Interviewer: The target is an SCP2 domain-containing protein from Alcaligenaceae.

Target sequence: MEPQAMPARDMSGAQLAQRFCSRALSFSRPRLVNMDMLLRFGAHPVLVRIRDGRVASAETPAAPLPSCDVSLQASEQAWSRFWLAVPEAGWHDIFALSKRGELSIQGNLQPLMAHLQFVKDLLAIPREAQA

Starting minibinder: SKEAKKAAERLLKKIEKLAKQPNVDFNKILQELMKFVIKYGDHFSAEYIKELFMKVIKLVGDPELKRDILNLYDSFMDDYEEENN

The predicted pose of the binder on its target:
Amino acid sequence: MEPQAMPARDMSGAQLAQRFCSRALSFSRPRLVNMDMLLRFGAHPVLVRIRDGRVASAETPAAPLPSCDVSLQASEQAWSRFWLAVPEAGWHDIFALSKRGELSIQGNLQPLMAHLQFVKDLLAIPREAQA
Amino acid sequence: SKEAKKAAERLLKKIEKLAKQPNVDFNKILQELMKFVIKYGDHFSAEYIKELFMKVIKLVGDPELKRDILNLYDSFMDDYEEENN
Repeated sequence: MEPQAMPARDMSGAQLAQRFCSRALSFSRPRLVNMDMLLRFGAHPVLVRIRDGRVASAETPAAPLPSCDVSLQASEQAWSRFWLAVPEAGWHDIFALSKRGELSIQGNLQPLMAHLQFVKDLLAIPREAQA
Repeated sequence: SKEAKKAAERLLKKIEKLAKQPNVDFNKILQELMKFVIKYGDHFSAEYIKELFMKVIKLVGDPELKRDILNLYDSFMDDYEEENN
């Protein structure tokens, strides 16, 4: 039986950001992950500060170009499709989105690659109910 | 394809040069490898990609960089598994 809930793609960048921020604050893993990650949901930025495997903060930065280690930017549609409970092939993974030209990864790739599963798990927490 | 194979050869030469620098730029090596697999990964078989990554790992000495390269490889191969299931 499929849920009748409204899909994430009906959400603005600000709504996508709010959903991510509200769920991210409880995210942690038993890993020593330390990095600052800038996410852009369309035009709406969220700076995620990760300390010792916990999201210490997730908020819209005051500055337009905040300091960060790595940034991931995608359209509202790309994030919405990525956050479906069962994303389609090609929309299910940040590298698949990058191959489509839908997501841009910039900055220092070392912490991203060193902790890639942590980041993938974090980015997936807004997914619909069955995550 | 002929162009993709030339790109793979250029990638290996570039990574070898970067790995020989006095202060190895780990980020640059990862960026070049990521750009290559995004642009050309679908031009090659899974076996070719595996062998290419093994050659890259032999060119770099640092074990943390090797692990980061393997994480990229694993992520890329997950896309192949999704397409082949």

Designer: All structures and binding effects here are computed estimates, with no experimental test behind them.

Interviewer: The first variant changes the binder's M to I at position 34, in helix 2. What happens?

Designer: M34 rests against the target's F95, I105 and L109. The variant is predicted to bind more weakly. Isoleucine only grazes F95, L109 and M113, and the binder's Q31 loses a hydrogen bond to the backbone of target G107. The shorter, branched side chain probably fits this hydrophobic patch less well, so the starting design remains the incumbent.

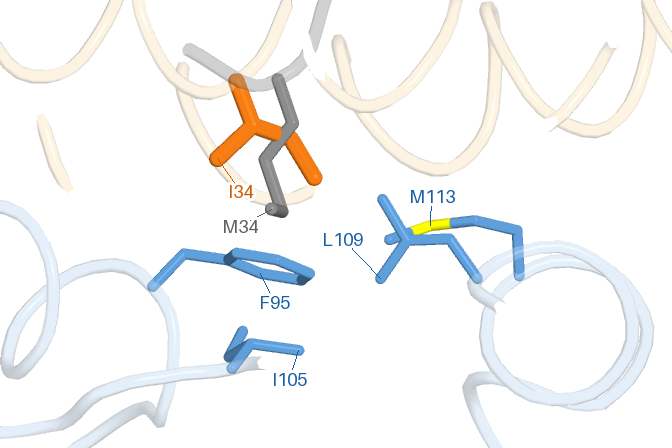
M to I at position 34 beside target F95, I105, L109 and M113, with the old side chain gray, the new one orange and target residues blue. Here and below, any dashes link polar atoms that lie close in one sampled model; the text goes by what most predictions agree on, which may be fewer bonds.

Interviewer: What about E to F at position 83, in helix 4?

Designer: E83 only brushes target K99. This variant comes out ahead in the prediction and becomes the incumbent. F83 has no steady contact with the target, but the backbones of binder I38 and K39 gain hydrogen bonds to K99, while Q31 loses its bond to G107. Any benefit seems indirect.

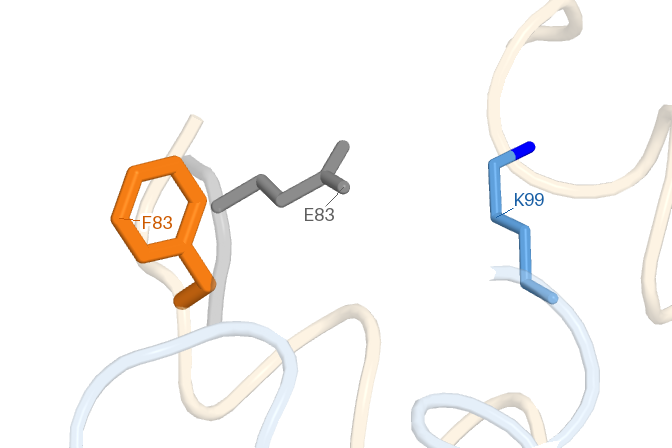
E to F at position 83, with target K99.

Interviewer: And M to A at position 34, together with E to N at position 82?

Designer: In the incumbent, M34 contacts target F95, I105, L109 and M113, while E82 grazes H92. The pair is predicted to weaken binding greatly and is dropped. The binder can no longer be placed reliably on the target. Losing methionine's hydrophobic bulk is a plausible cause, though the mutations can't be judged separately.

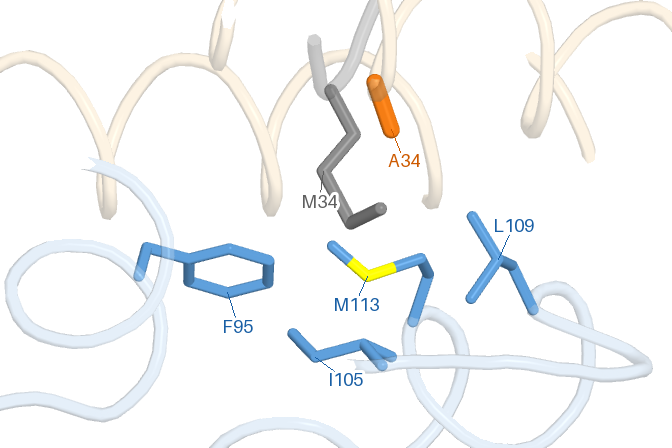
M to A at position 34, with target F95, I105, L109 and M113.

Interviewer: How about I to P at position 38 and K to I at position 39, both in helix 2?

Designer: I38 lies against target F95, S98 and K99, and both old residues hydrogen-bond to K99 through their backbones. The variant falls far behind in the prediction, with no dependable binding arrangement. Proline may distort the helix, but the change at 39 could contribute too.

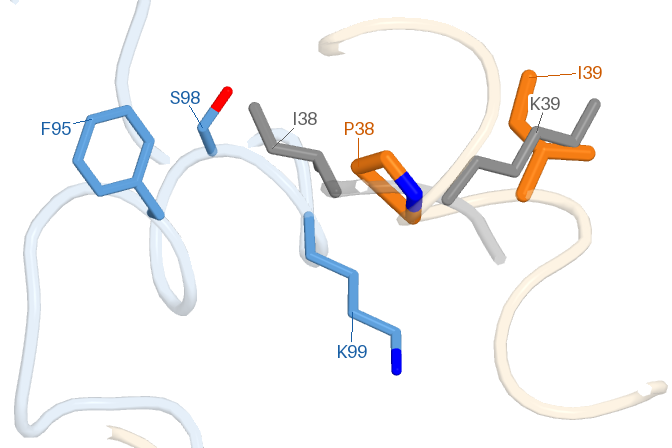
I to P at position 38 and K to I at position 39, with target F95, S98 and K99.

Interviewer: What does L to F at position 30 do?

Designer: L30, in helix 2, sits against target L109, Q110 and M113. The mutation is expected to reduce affinity sharply, so leucine stays. Phenylalanine touches the same residues, and the contacts alone don't explain the drop. Perhaps the rigid ring is too bulky here.

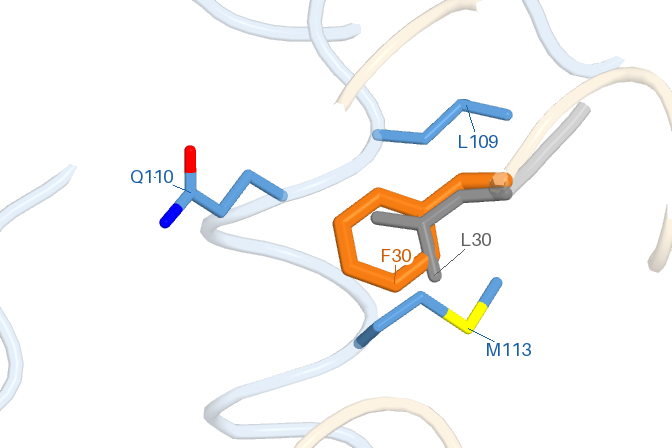
L to F at position 30, with target L109, Q110 and M113.

Interviewer: Take D to E at position 78 with E to Y at position 82, both in helix 4.

Designer: D78 has no consistent partner on the target, and E82 just skims H92. Together the mutations are predicted to strengthen binding, and both join F83 in the incumbent. Y82 lies against target A89 and H92 and hydrogen-bonds to the backbone of P87. E78 brushes Q117, and binder D68 gains a bond to the backbone of target A114. Tyrosine's ring and hydroxyl seem well suited to that target loop, although this variant doesn't isolate their effect.

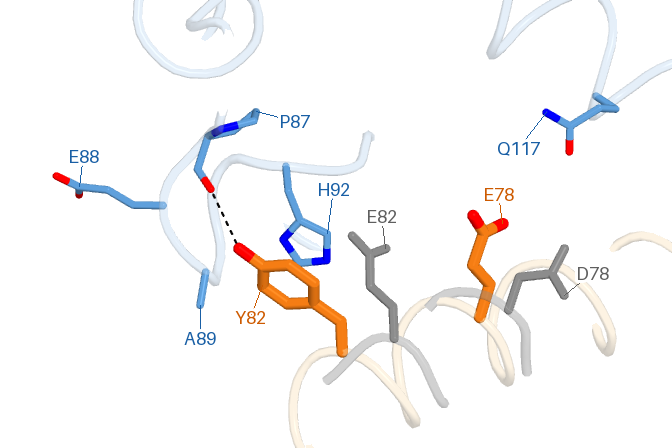
E to Y at position 82 and D to E at position 78, with target P87, A89, H92 and Q117.

Interviewer: And D to E at position 79?

Designer: D79, in helix 4, hydrogen-bonds to target H92. Predicted binding is essentially unchanged, and the incumbent keeps aspartate. Glutamate preserves the bond and leans against H92 and D93, which brings it near D93's negative charge. The added contact may be offset by repulsion.

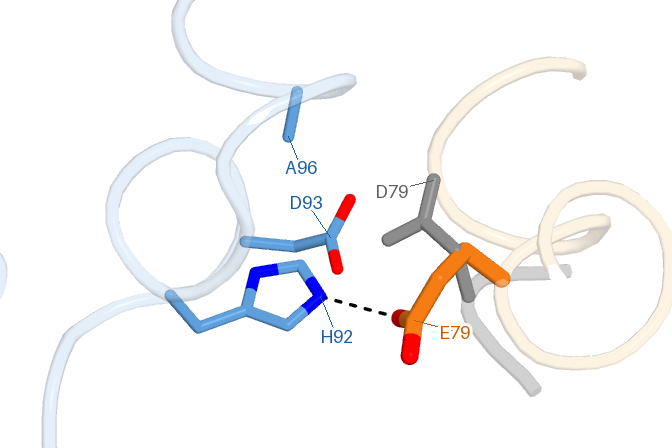
D to E at position 79, with target H92, D93 and A96.

Interviewer: What about L to A at position 72?

Designer: L72 reaches from helix 4 to target F95 and M113. This variant is predicted to bind far more weakly and is set aside. Alanine scarcely reaches M113, and helix 2 suffers too: the binder loses the bond from N27 to target G107 and the packing of L30 on L109 and M34 on I105. Leucine probably helps seat both helices on the hydrophobic surface.

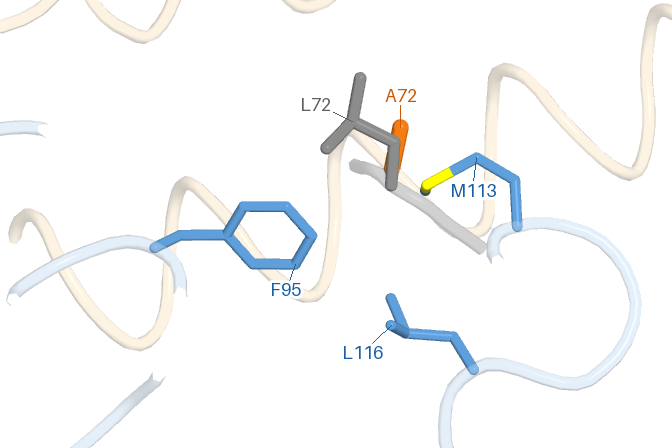
L to A at position 72, with target F95, M113 and L116.

Interviewer: How does N to A at position 27 fare?

Designer: N27, in helix 2, hydrogen-bonds to the backbones of target G107 and L109 and touches N108. The prediction puts the variant far behind, so asparagine stays. No reliable placement of the binder emerges. Alanine's side chain can't form hydrogen bonds, which suggests that N27's amide helps fix the binder in position.

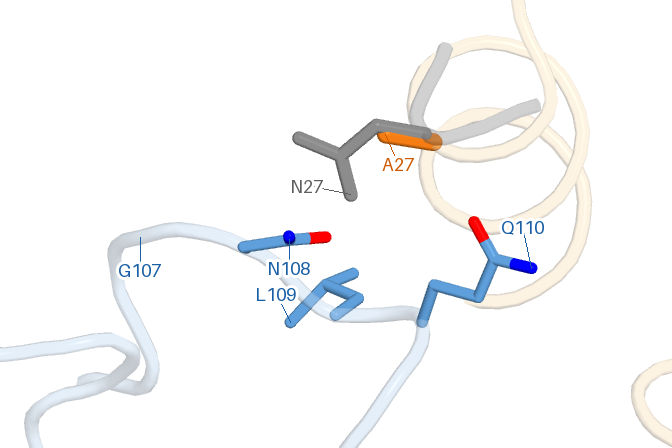
N to A at position 27, with target G107, N108 and L109.

Interviewer: And D to A at position 68?

Designer: D68, in helix 4, contacts target M113 and A114 and hydrogen-bonds to the A114 backbone. Expected affinity is about the same, and the incumbent stands. Alanine keeps only the M113 contact, so the bond apparently adds little. It may barely repay the cost of stripping water from a charged group.

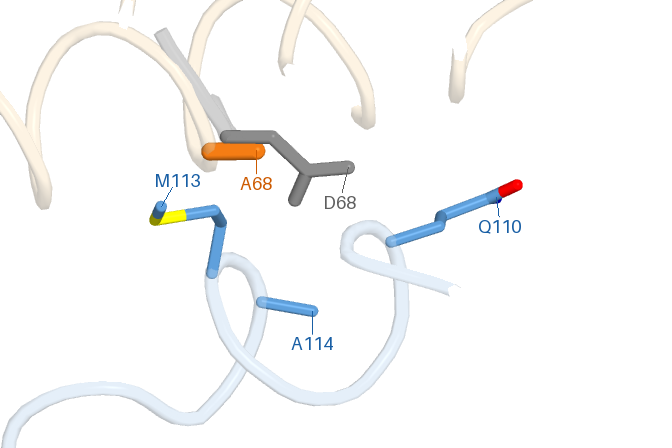
D to A at position 68, with target M113 and A114.

Interviewer: What about D to L at position 42, combined with D to H at position 79?

Designer: D42, in helix 2, forms a salt bridge with target K99, and D79 bonds to H92. The combination is expected to reduce affinity greatly, and neither mutation is kept. L42 only skims K99, while H79 hydrogen-bonds to D93 instead of H92. Binder E78 gains a salt bridge to target K120, apparently without making up the difference. Losing either acid could be responsible.

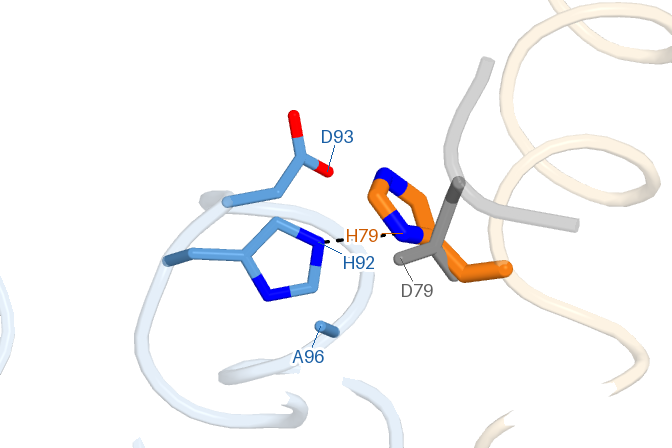
D to H at position 79, with target H92, D93 and A96.

Interviewer: Consider N to Q at position 27 with I to G at position 38.

Designer: N27 bonds to the backbones of target G107 and L109 and touches N108, while I38 covers F95, S98 and K99. A large loss in binding is predicted, leaving the incumbent in place. Q27 keeps the backbone bonds but rests on L109 rather than N108, and G38 hardly touches K99. Binder K39 and D68 also lose their bonds to K99 and A114. Glycine removes packing and tends to loosen helices, so it is a likely suspect, but glutamine isn't cleared.

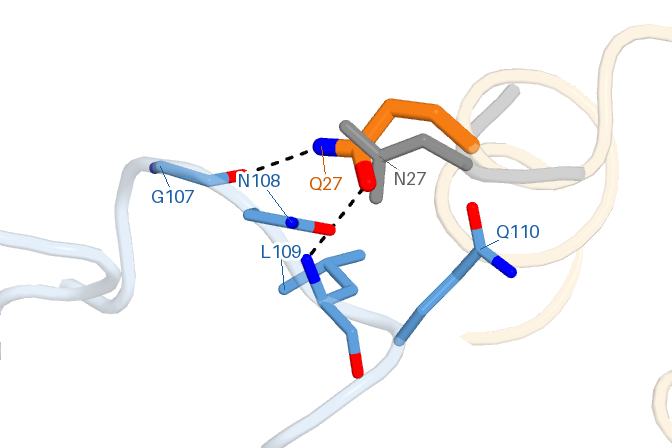
N to Q at position 27, with target G107, N108 and L109.

Interviewer: What happens with F to E at position 83, which restores the starting residue?

Designer: In the current incumbent, F83 rests on target A89. The variant is predicted to bind more tightly and takes over. E83 now contacts H92 and forms a salt bridge with K99, although binder I38 and K39 lose their backbone bonds to K99, and I38 leaves F95. The opposite mutation came out ahead in the earlier prediction, so context seems to matter. With E78 and Y82 present, glutamate may be better placed to reach the lysine.

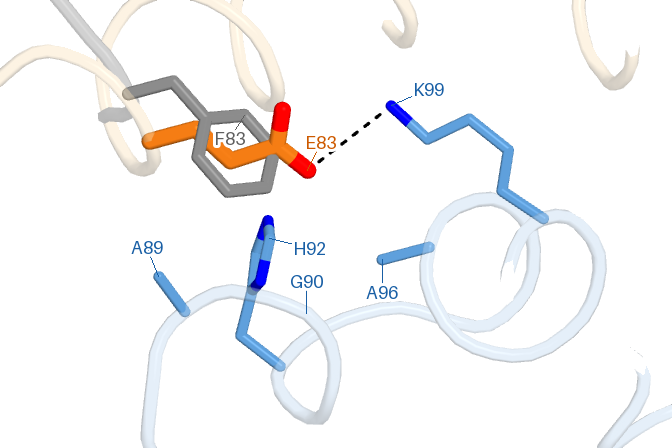
F to E at position 83, with target A89, H92 and K99.

Interviewer: How about M to F at position 34?

Designer: M34 contacts target F95, I105, L109 and M113. Phenylalanine is predicted to weaken binding, so methionine stays. The ring touches the same residues, and binder D79 even gains contact with target A96, so the contacts offer no clear explanation. Taken with the isoleucine variant, this suggests that methionine's flexible, unbranched shape matters as well as its hydrophobicity.

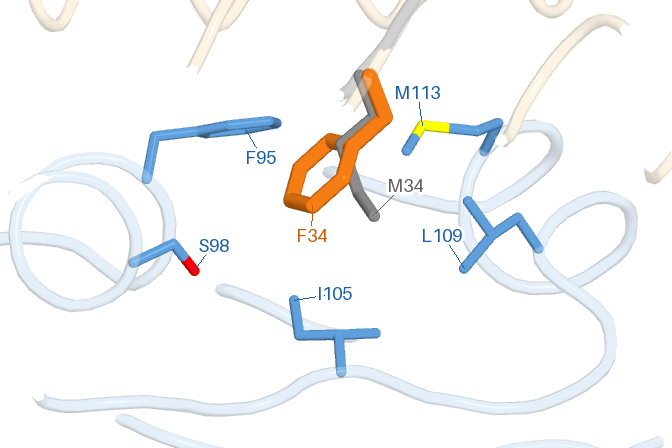
M to F at position 34, with target F95, I105, L109 and M113.

Interviewer: And Y to V at position 82?

Designer: Y82 lies against target A89 and H92 and bonds to the P87 backbone. Valine comes out far behind in the prediction and isn't adopted. It still touches A89 and H92, but the hydrogen bond is gone. This supports a real contribution from tyrosine, probably through its hydroxyl, its broad ring or both.

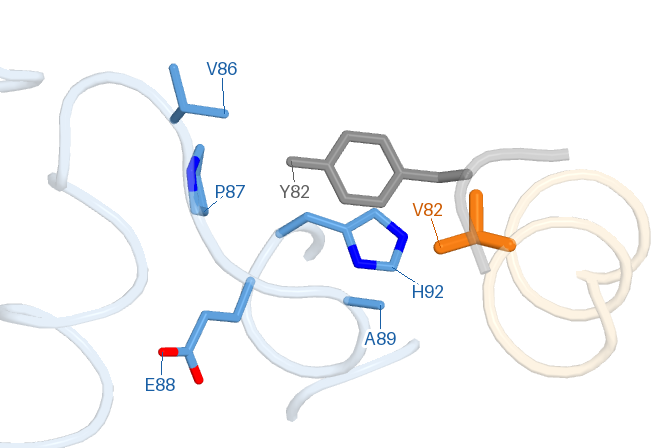
Y to V at position 82, with target P87, A89 and H92.

Interviewer: What does D to H at position 79 do on its own?

Designer: D79 hydrogen-bonds to target H92 and sits against the similarly charged D93. The variant is predicted to bind much more weakly, so aspartate stays. Histidine contacts H92 and A96 but lacks the hydrogen bond. Binder Y82 gains packing on target P87, while E83 loses its salt bridge to K99 and Q31 its bond to G107. Since glutamate was tolerated, an acid bonding to H92 seems worth the nearby repulsion. Histidine may also account for much of the earlier paired variant's decline.

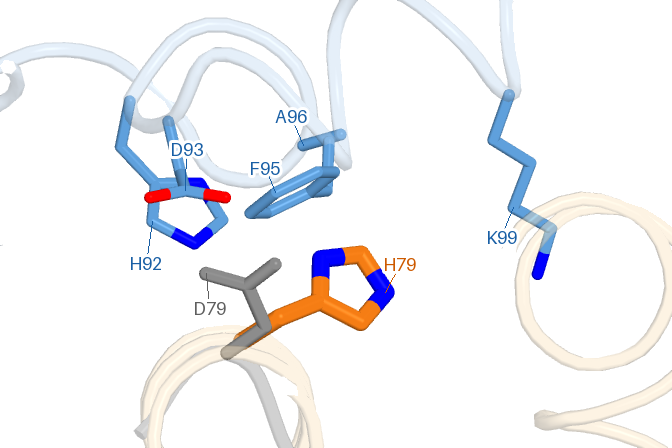
D to H at position 79, with target H92, D93 and A96.

Interviewer: Which design is best overall?

Designer: The incumbent that regained E83. It differs from the start only by D to E at position 78 and E to Y at position 82. It is predicted to bind far more tightly than the starting design, and its interface is modeled with confidence.

Final sequence: SKEAKKAAERLLKKIEKLAKQPNVDFNKILQELMKFVIKYGDHFSAEYIKELFMKVIKLVGDPELKRDILNLYDSFMEDYEYENN

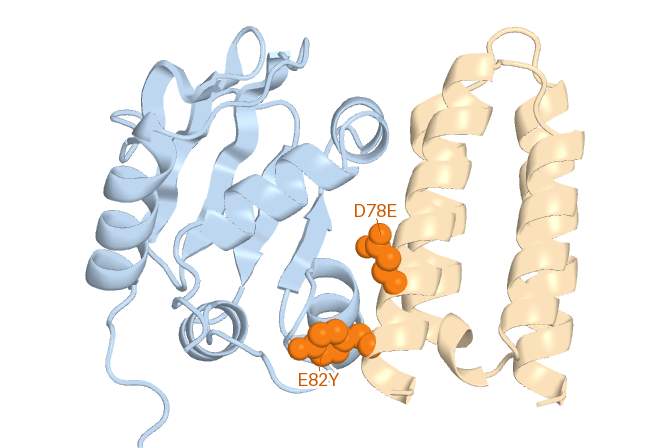
The whole final complex, with the target pale blue, the binder pale orange and side chains that differ from the start as orange spheres.

Interviewer: So what does this target want from a binder?

Designer: The predictions favor well-fitted hydrophobic side chains over the target's F95, I105, L109 and M113: leucine at binder positions 30 and 72, and methionine at 34. Around that patch, they favor asparagine at 27 to bond to the G107 and L109 backbones, tyrosine at 82 to reach P87, A89 and H92, and an acid at 79 for H92. Glutamate at 83 pairs with K99 and is preferred once E78 and Y82 are present.

I38 and D42 also meet K99 and look worth keeping, though they were only changed alongside other residues. Position 68 tolerates alanine, and E78's own contribution is unresolved.

The predictions argue against aromatic rings at 30 or 34, isoleucine at 34, alanine at 27 or 72, histidine at 79 and valine at 82, and more tentatively against proline or glycine at 38.